# Mutating an antibody Fv against a Tumebacillus single-stranded DNA-binding protein

An arginine sits on a loop of Tumebacillus single-stranded DNA-binding protein, in a site that also offers aromatic and acidic side chains. The binder is an antibody Fv. All structures and binding outcomes here are computed, not measured.

Target: MNQTKVQVEGVLLSDPFPYNSFEEGQEIYLAKFCPNEPLKVLEGSHVQELFLHLGLKLPTGLTEGQRVSVVGALTERRMVTRSGKVSRSGVFQIIVEDLQPAKTE

Starting Fv: VH: EVQLVESGGGVVQPGGSLRLSCAASGFTLSSAKMHWVRQAPGKGLEWVSVILRALSYTYYADSVKGRFSISRDDSKNSLYLQMNSLRTEDTALYYCAKEGEYPLRGSPANIYYMGVWGQGTTVTVSS VL: QSVLTQPPSASGTPGQRVTISCSGSSSDIFYFRVNWYQQLPGTAPKLLIYSNNNRPSGVPDRFSGSKSGTSASLAISGLQSEDEADYYCAADFFFFEVVFGGGTKLTVL

Predicted starting complex, target first:
Amino acid sequence: MNQTKVQVEGVLLSDPFPYNSFEEGQEIYLAKFCPNEPLKVLEGSHVQELFLHLGLKLPTGLTEGQRVSVVGALTERRMVTRSGKVSRSGVFQIIVEDLQPAKTE
Amino acid sequence: EVQLVESGGGVVQPGGSLRLSCAASGFTLSSAKMHWVRQAPGKGLEWVSVILRALSYTYYADSVKGRFSISRDDSKNSLYLQMNSLRTEDTALYYCAKEGEYPLRGSPANIYYMGVWGQGTTVTVSS
Amino acid sequence: QSVLTQPPSASGTPGQRVTISCSGSSSDIFYFRVNWYQQLPGTAPKLLIYSNNNRPSGVPDRFSGSKSGTSASLAISGLQSEDEADYYCAADFFFFEVVFGGGTKLTVL
């Protein structure tokens, strides 16, 4: 079980959106996020984009294009793939513990 | 009134290039996600590409990745699709489409859909 | 070859109720909300239903959508000749990829 705490800045590539989670038994809220630098997720493996798990309640004030500073737990999550199948190895996400605006100007 | 007008289609040989244009009016192009969608003769709709509102991030269908490039010119309020290394299977009517939004109930988050479409421009790739 | 499967055709007579199904080749519809588009002959597609079951302004209430688990449906009650069109379901995967169903040609007899 991955419990790596991370603090990363980046940009939201989407508004928060609902995702019906089999594991949680209800809709959760996700957003796509692009860290300023590729984020190390495993030894020798980096990602340029990943999901933020924003929780069970829709957060306010978040929109596509917004720069943010994210503190949370880097974990794997089973997600539906582009082919329509659930990923067996999972994809990486940050379970958000704290999210703050990061001003570019 | 929001309108989208595509142009730049034509007949090319395999391996050739074309640049499609989509002139937007009634809104600021950079304020919305913009898509290209194509429809081969007698076939269904196939999503091709998107350009995001902020930072102009782009995504492509696997079938066109590495060959097509979506872009916009805010000074001309126009969207483009540069198509290189064209293949016969790229023959289609190409639409540009503006993403629209409706708020989720009890939430500021939006649901995305392609709310405004152009008339399309025809690309034929044949030898 | 669409990830979302629709019957290739459907038909009915004026006044009838017709349904058009949309299902994933796996459970993919379970995860995302479904939109429906109408394409009249020779025209661009138009949004018909968004977020499973909502009608945009200007769409008659005889059009309705529903989603149950891994399947979505478009229903047209009181069928009219102007409803003759192609109908597509679509899902917005991860907010930036769109997948269309294969389409259903509706014929009004």

Binder residues carry H: (heavy chain) or L: (light chain), and target residues have no prefix. Numbering is sequential along each chain. Initially, CDR-H2 lies against Leu13, Asp15 and Glu64, CDR-L1 against Tyr19 and Asn20, and CDR-L3 against Phe17, Phe51 and Arg82. Each round mutates the template, the best design so far.

## Round 1: L:Tyr31Ser

The L:Tyr31Ser variant is predicted to bind worse than the template. In CDR-L1, the tyrosine packs against Tyr19 and Val80 while its backbone hydrogen-bonds to that of Asn20. The variant has no reliable pose, so lost ring packing is only a possible cause.

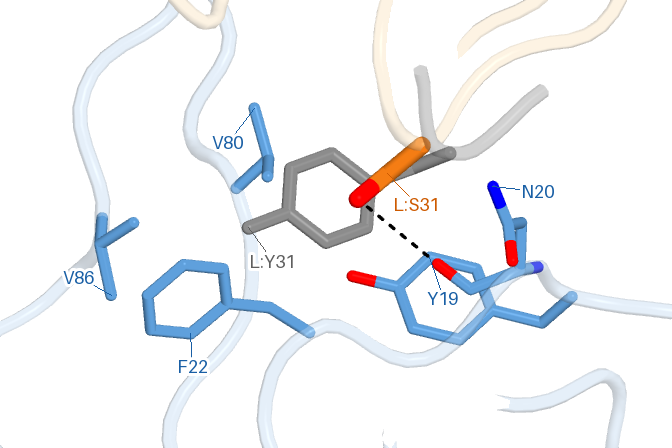
L:Tyr31Ser near Tyr19, Asn20 and Val80, with the old side chain gray, the new one orange and target residues blue. Only one of the repeated predictions is pictured each time, with dashes for its possible hydrogen bonds; a bond that most other predictions lack is treated as absent in the text.

## Round 2: H:Leu52His/L:Tyr31Leu/L:Phe94Trp

With these mutations, the binder is expected to bind less tightly. In the template, H:Leu52 touches Leu13 and Glu64, and L:Phe94 lies against hydrophobic Phe51, Met79 and Val80. Those positions change along with L:Tyr31, and without a dependable pose the loss cannot be assigned.

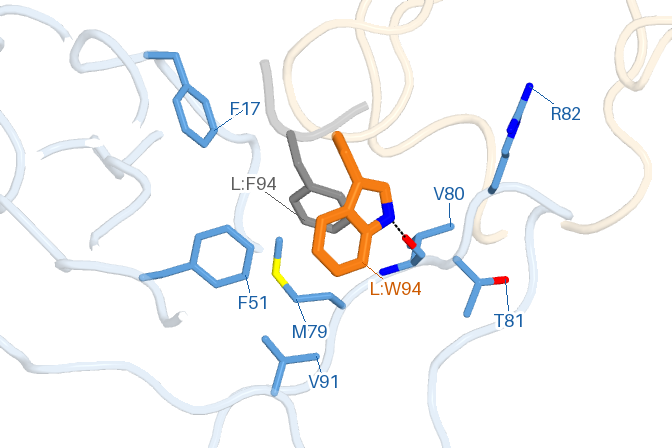
L:Phe94Trp beside Phe51, Met79 and Val80.

## Round 3: H:Leu52Asp/H:Arg53Tyr/L:Phe94Leu

With this trio in place, predicted binding roughly matches the template, which stays. The pose is different. H:Asp52 has no stable contact, and H:Tyr53 rests on Gln48, giving up the arginine's salt bridges to Asp15 and Glu64. L:Leu94 covers Phe17, Phe51 and Met79, suggesting that this patch also accepts an aliphatic side chain.

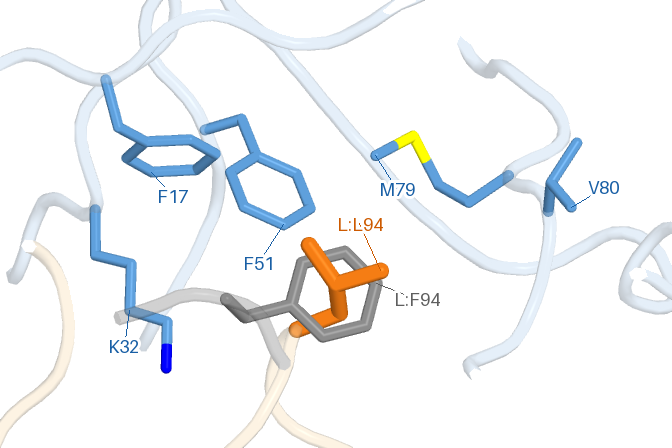
L:Phe94Leu beside Phe17, Phe51 and Met79.

## Round 4: H:Leu52Trp

For H:Leu52Trp, the prediction is weaker binding. No trustworthy pose emerges. The indole may be too bulky for the leucine's place against Leu13 and Glu64.

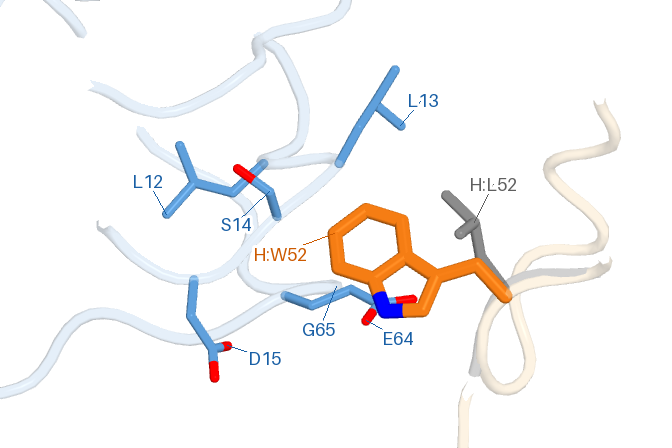
H:Leu52Trp laid onto the earlier design's pose, near Leu13 and Glu64.

## Round 5: H:Arg53Pro/L:Phe94Trp/L:Glu97Tyr

With these mutations, the modelled binder holds the target less tightly. They remove the charges that pair H:Arg53 with Asp15 and Glu64 and L:Glu97 with Arg82, and enlarge the ring facing Met79. Any of these could matter, but the pose is too uncertain to say.

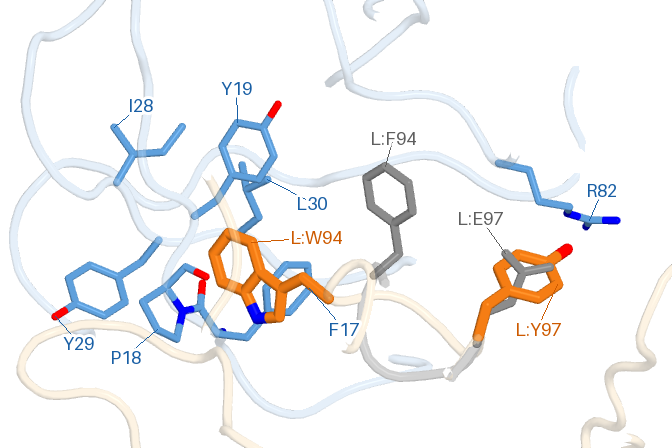
L:Phe94Trp/L:Glu97Tyr laid onto the earlier design's pose, with Phe17, Tyr19 and Arg82.

## Round 6: L:Asp28Asn

With L:Asp28Asn in place, the binder is predicted to outperform the template, and it replaces it. The CDR-L1 aspartate grazes Val80 and Gly84, and the asparagine grazes Arg82 and Gly84. Elsewhere, L:Phe94 picks up Phe17. Such light contacts do not explain why the neutral amide helps.

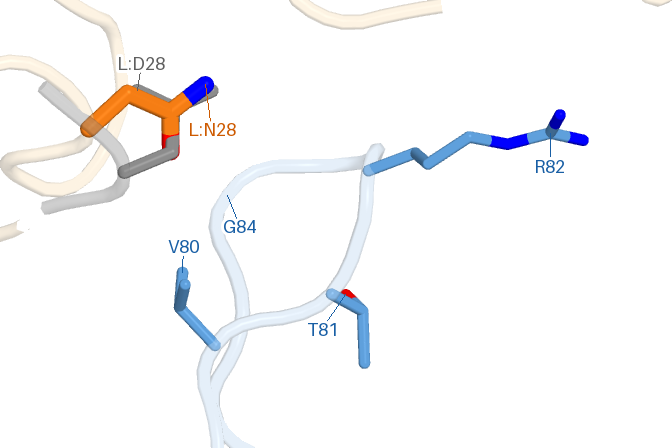
L:Asp28Asn near Val80, Arg82 and Gly84.

## Round 7: H:Tyr112Arg/L:Phe30Ala/L:Tyr31Ser

This variant is predicted to bind better and becomes the template. In CDR-H3, position 112 trades a hydrogen bond and packing with Asp15 for packing on Phe17. L:Ala30 loses the ring's contacts with Asn20 and Phe22, while L:Ser31 keeps Tyr19 but not Val80. Both retain their backbone hydrogen bonds to Asn20, which need no large side chain.

The pose shifts: H:Lys33 pairs with Asp15, L:Ser26 bonds to the Gly84 backbone, and L:Phe94 leaves Phe17 and reaches Arg82. No single mutation can take the credit. L:Tyr31Ser fares worse alone in round 1, so its effect apparently depends on context.

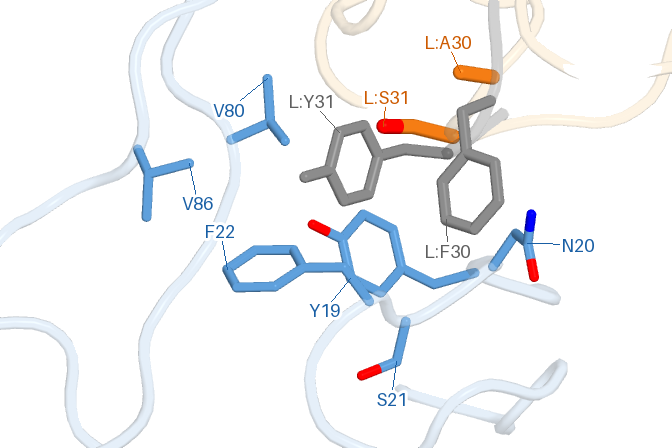
L:Phe30Ala/L:Tyr31Ser beside Tyr19, Asn20 and Phe22.

## Round 8: H:Asn110His

With H:Asn110His, the binder is expected to bind about as tightly, and the template stays. This CDR-H3 position exchanges contact with Leu58 for Asp15 and Pro16, apparently an even trade.

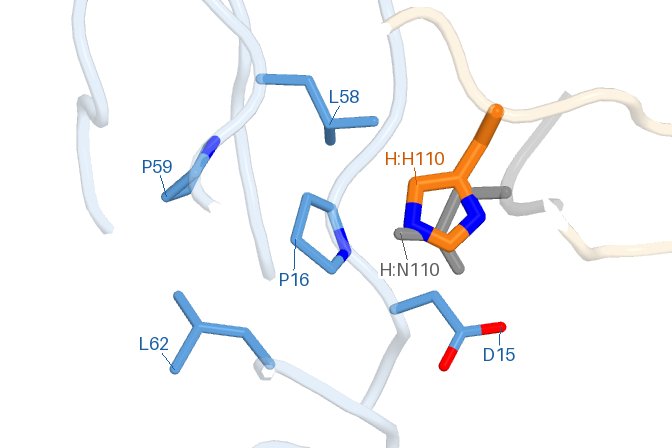
H:Asn110His near Asp15, Pro16 and Leu58.

## Round 9: L:Ser27Tyr

With L:Ser27Tyr in place, predicted binding falls far below the template. The CDR-L1 serine touches Arg82, and the tyrosine adds Val80. However, L:Phe94 moves from Arg82 to Phe17, and L:Phe95 loses Phe51 and Met79. The added bulk may unseat CDR-L3, outweighing a salt bridge gained between H:Arg53 and Glu64.

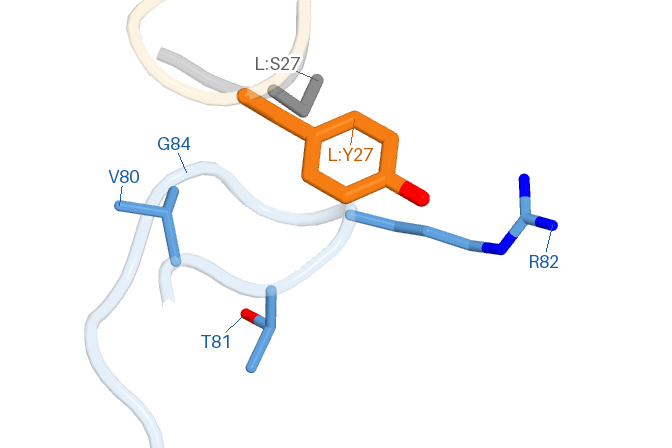
L:Ser27Tyr beside Val80 and Arg82.

## Round 10: H:Tyr57Phe/H:Pro108Thr/L:Glu97Tyr

The prediction for this combination is much weaker binding. H:Phe57 keeps the packing on Leu13, and H:Thr108 brushes Thr60 where the proline has no stable contact. L:Tyr97 touches Arg82 but cannot form the glutamate's salt bridge. That is a plausible cost, though not isolated, and the H:Lys33–Asp15 and L:Ser26–Gly84 links also disappear.

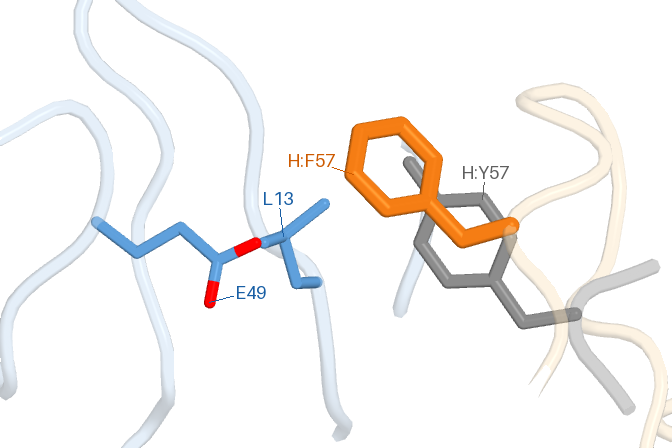
H:Tyr57Phe near Leu13 and Glu49.

## Round 11: H:Leu52Trp

With H:Leu52Trp on the current template, the binder is computed to bind far less tightly. The leucine now rests only on Glu64, and tryptophan again yields no credible pose. Crowding remains a reasonable guess, consistent with the smaller aspartate being tolerated within round 3's combination.

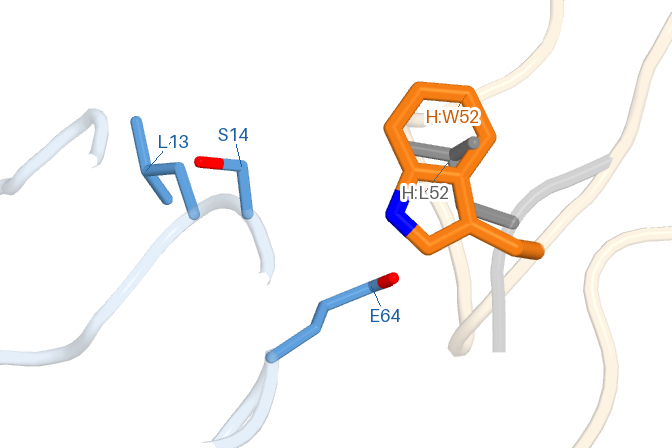
H:Leu52Trp laid onto the earlier design's pose, near Leu13, Ser14 and Glu64.

## Round 12: H:Ala109Leu

With H:Ala109Leu in place, the binder is predicted to beat the template, and the mutation is carried forward. The CDR-H3 alanine has no lasting contact, whereas leucine reaches Pro16, Tyr29, Leu58 and Pro59. Filling this nonpolar patch probably anchors the loop, since H:Ser107 now packs on Thr60 and hydrogen-bonds to the backbones of Pro59 and Thr60.

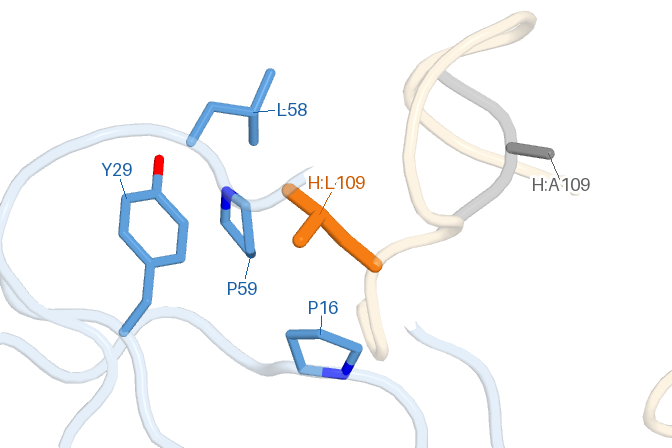
H:Ala109Leu among Pro16, Tyr29, Leu58 and Pro59, with the old binder laid onto the new pose.

## Round 13: L:Phe93Asp

The L:Phe93Asp variant is predicted to bind much worse. The CDR-L3 phenylalanine packs against Arg82, but the aspartate hardly reaches it and forms no salt bridge despite its opposite charge. A broad ring seems to suit this side of the arginine better. H:Ser107 also loses its bonds to the Pro59, Thr60 and Leu62 backbones.

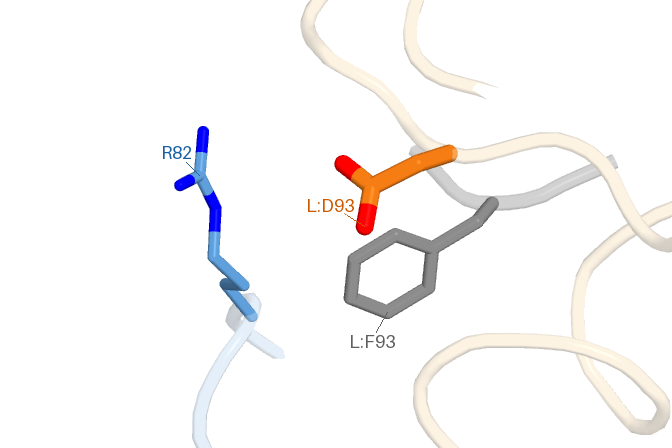
L:Phe93Asp beside Arg82.

## Round 14: H:Ala54Val

With H:Ala54Val, the modelled binder is far weaker. The backbone hydrogen bond to Glu64 survives, but side-chain packing moves from Glu64 to Gly65, which H:Leu55 no longer touches. H:Ser107 loses its bonds to Pro59 and Thr60. A branched side chain may not fit where CDR-H2 runs so close to the target.

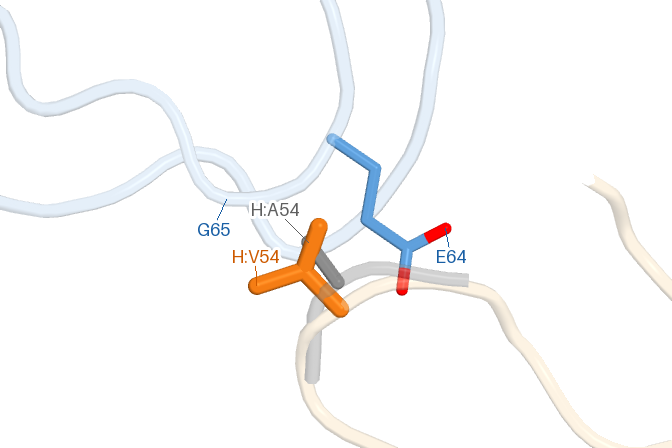
H:Ala54Val beside Glu64 and Gly65.

## Round 15: H:Tyr57Val/H:Tyr113Val/L:Phe93Asp

With these in place, the binder is expected to underperform the template badly. H:Val57 only skims Leu13, position 113 has no stable contact before or after, and L:Asp93 leaves Arg82. In the shifted pose, H:Arg112 replaces H:Lys33 as a partner of Asp15, and H:Leu55 loses Leu13 and its bond to Glu64. L:Phe93Asp is very costly alone, so the valines' effects remain unclear.

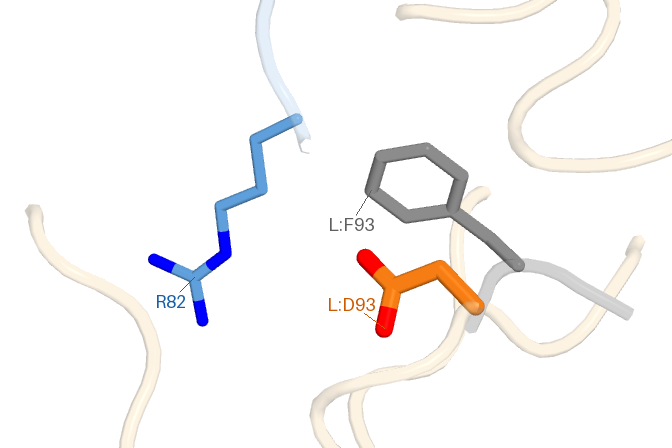
L:Phe93Asp with Arg82.

## Round 16: L:Phe96Leu

For L:Phe96Leu, the prediction is much poorer binding. The CDR-L3 ring packs on Ser14 and Lys32, and leucine holds neither. The pose shifts, breaking the H:Lys33–Asp15 salt bridge and the backbone bonds from H:Ala54 and H:Leu55 to Glu64. New links from H:Arg53 to Glu64 and H:Tyr59 to Glu49 do not compensate. The ring's reach and flat face probably matter more than hydrophobicity alone.

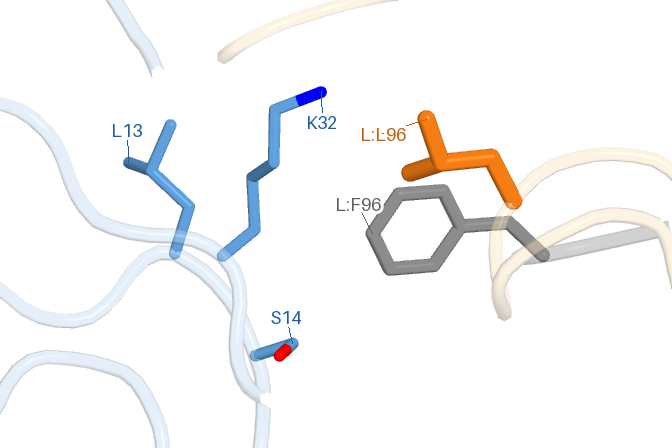
L:Phe96Leu near Ser14 and Lys32.

## The resulting design

The best design is the round 12 template, carrying H:Ala109Leu/H:Tyr112Arg/L:Asp28Asn/L:Phe30Ala/L:Tyr31Ser. It is predicted to bind far better than the starting Fv, with a confidently modelled interface.

Final Fv: VH: EVQLVESGGGVVQPGGSLRLSCAASGFTLSSAKMHWVRQAPGKGLEWVSVILRALSYTYYADSVKGRFSISRDDSKNSLYLQMNSLRTEDTALYYCAKEGEYPLRGSPLNIRYMGVWGQGTTVTVSS VL: QSVLTQPPSASGTPGQRVTISCSGSSSNIASFRVNWYQQLPGTAPKLLIYSNNNRPSGVPDRFSGSKSGTSASLAISGLQSEDEADYYCAADFFFFEVVFGGGTKLTVL

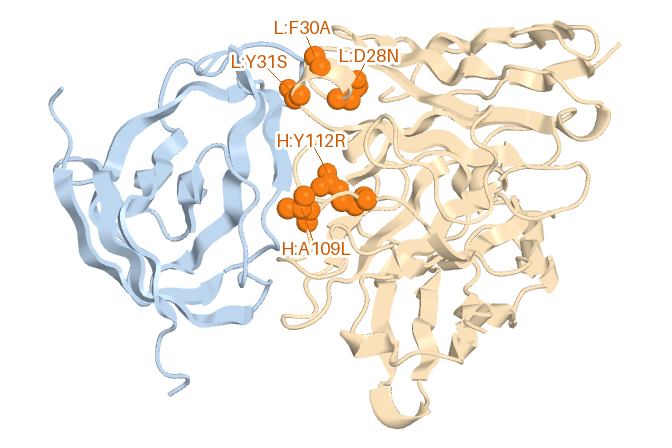
The whole final complex, with the target pale blue, the binder pale orange and side chains that differ from the start as orange spheres.

## What this target wants

The predictions favor a hydrophobic side chain such as leucine at H:109, filling the patch of Pro16, Tyr29, Leu58 and Pro59, while H:Ser107 bonds to the adjoining loop backbone. They also favor an aromatic CDR-L3: L:Phe93 against Arg82, L:Phe96 against Ser14 and Lys32, and L:Phe94 and L:Phe95 spanning Val80, Phe17, Phe51 and Met79.

The best model pairs L:Glu97 with Arg82, L:Arg33 with Glu27, and H:Lys33 and H:Arg53 with Asp15, though none of these pairs is tested alone. Backbone hydrogen bonds hold Asn20 and Glu64. Neutral asparagine is preferred over aspartate at L:28, and small residues at L:30 and L:31 work within round 7's combination.

The predictions argue against added bulk at H:52, H:54 and L:27, and against replacing L:Phe93 with aspartate or L:Phe96 with leucine.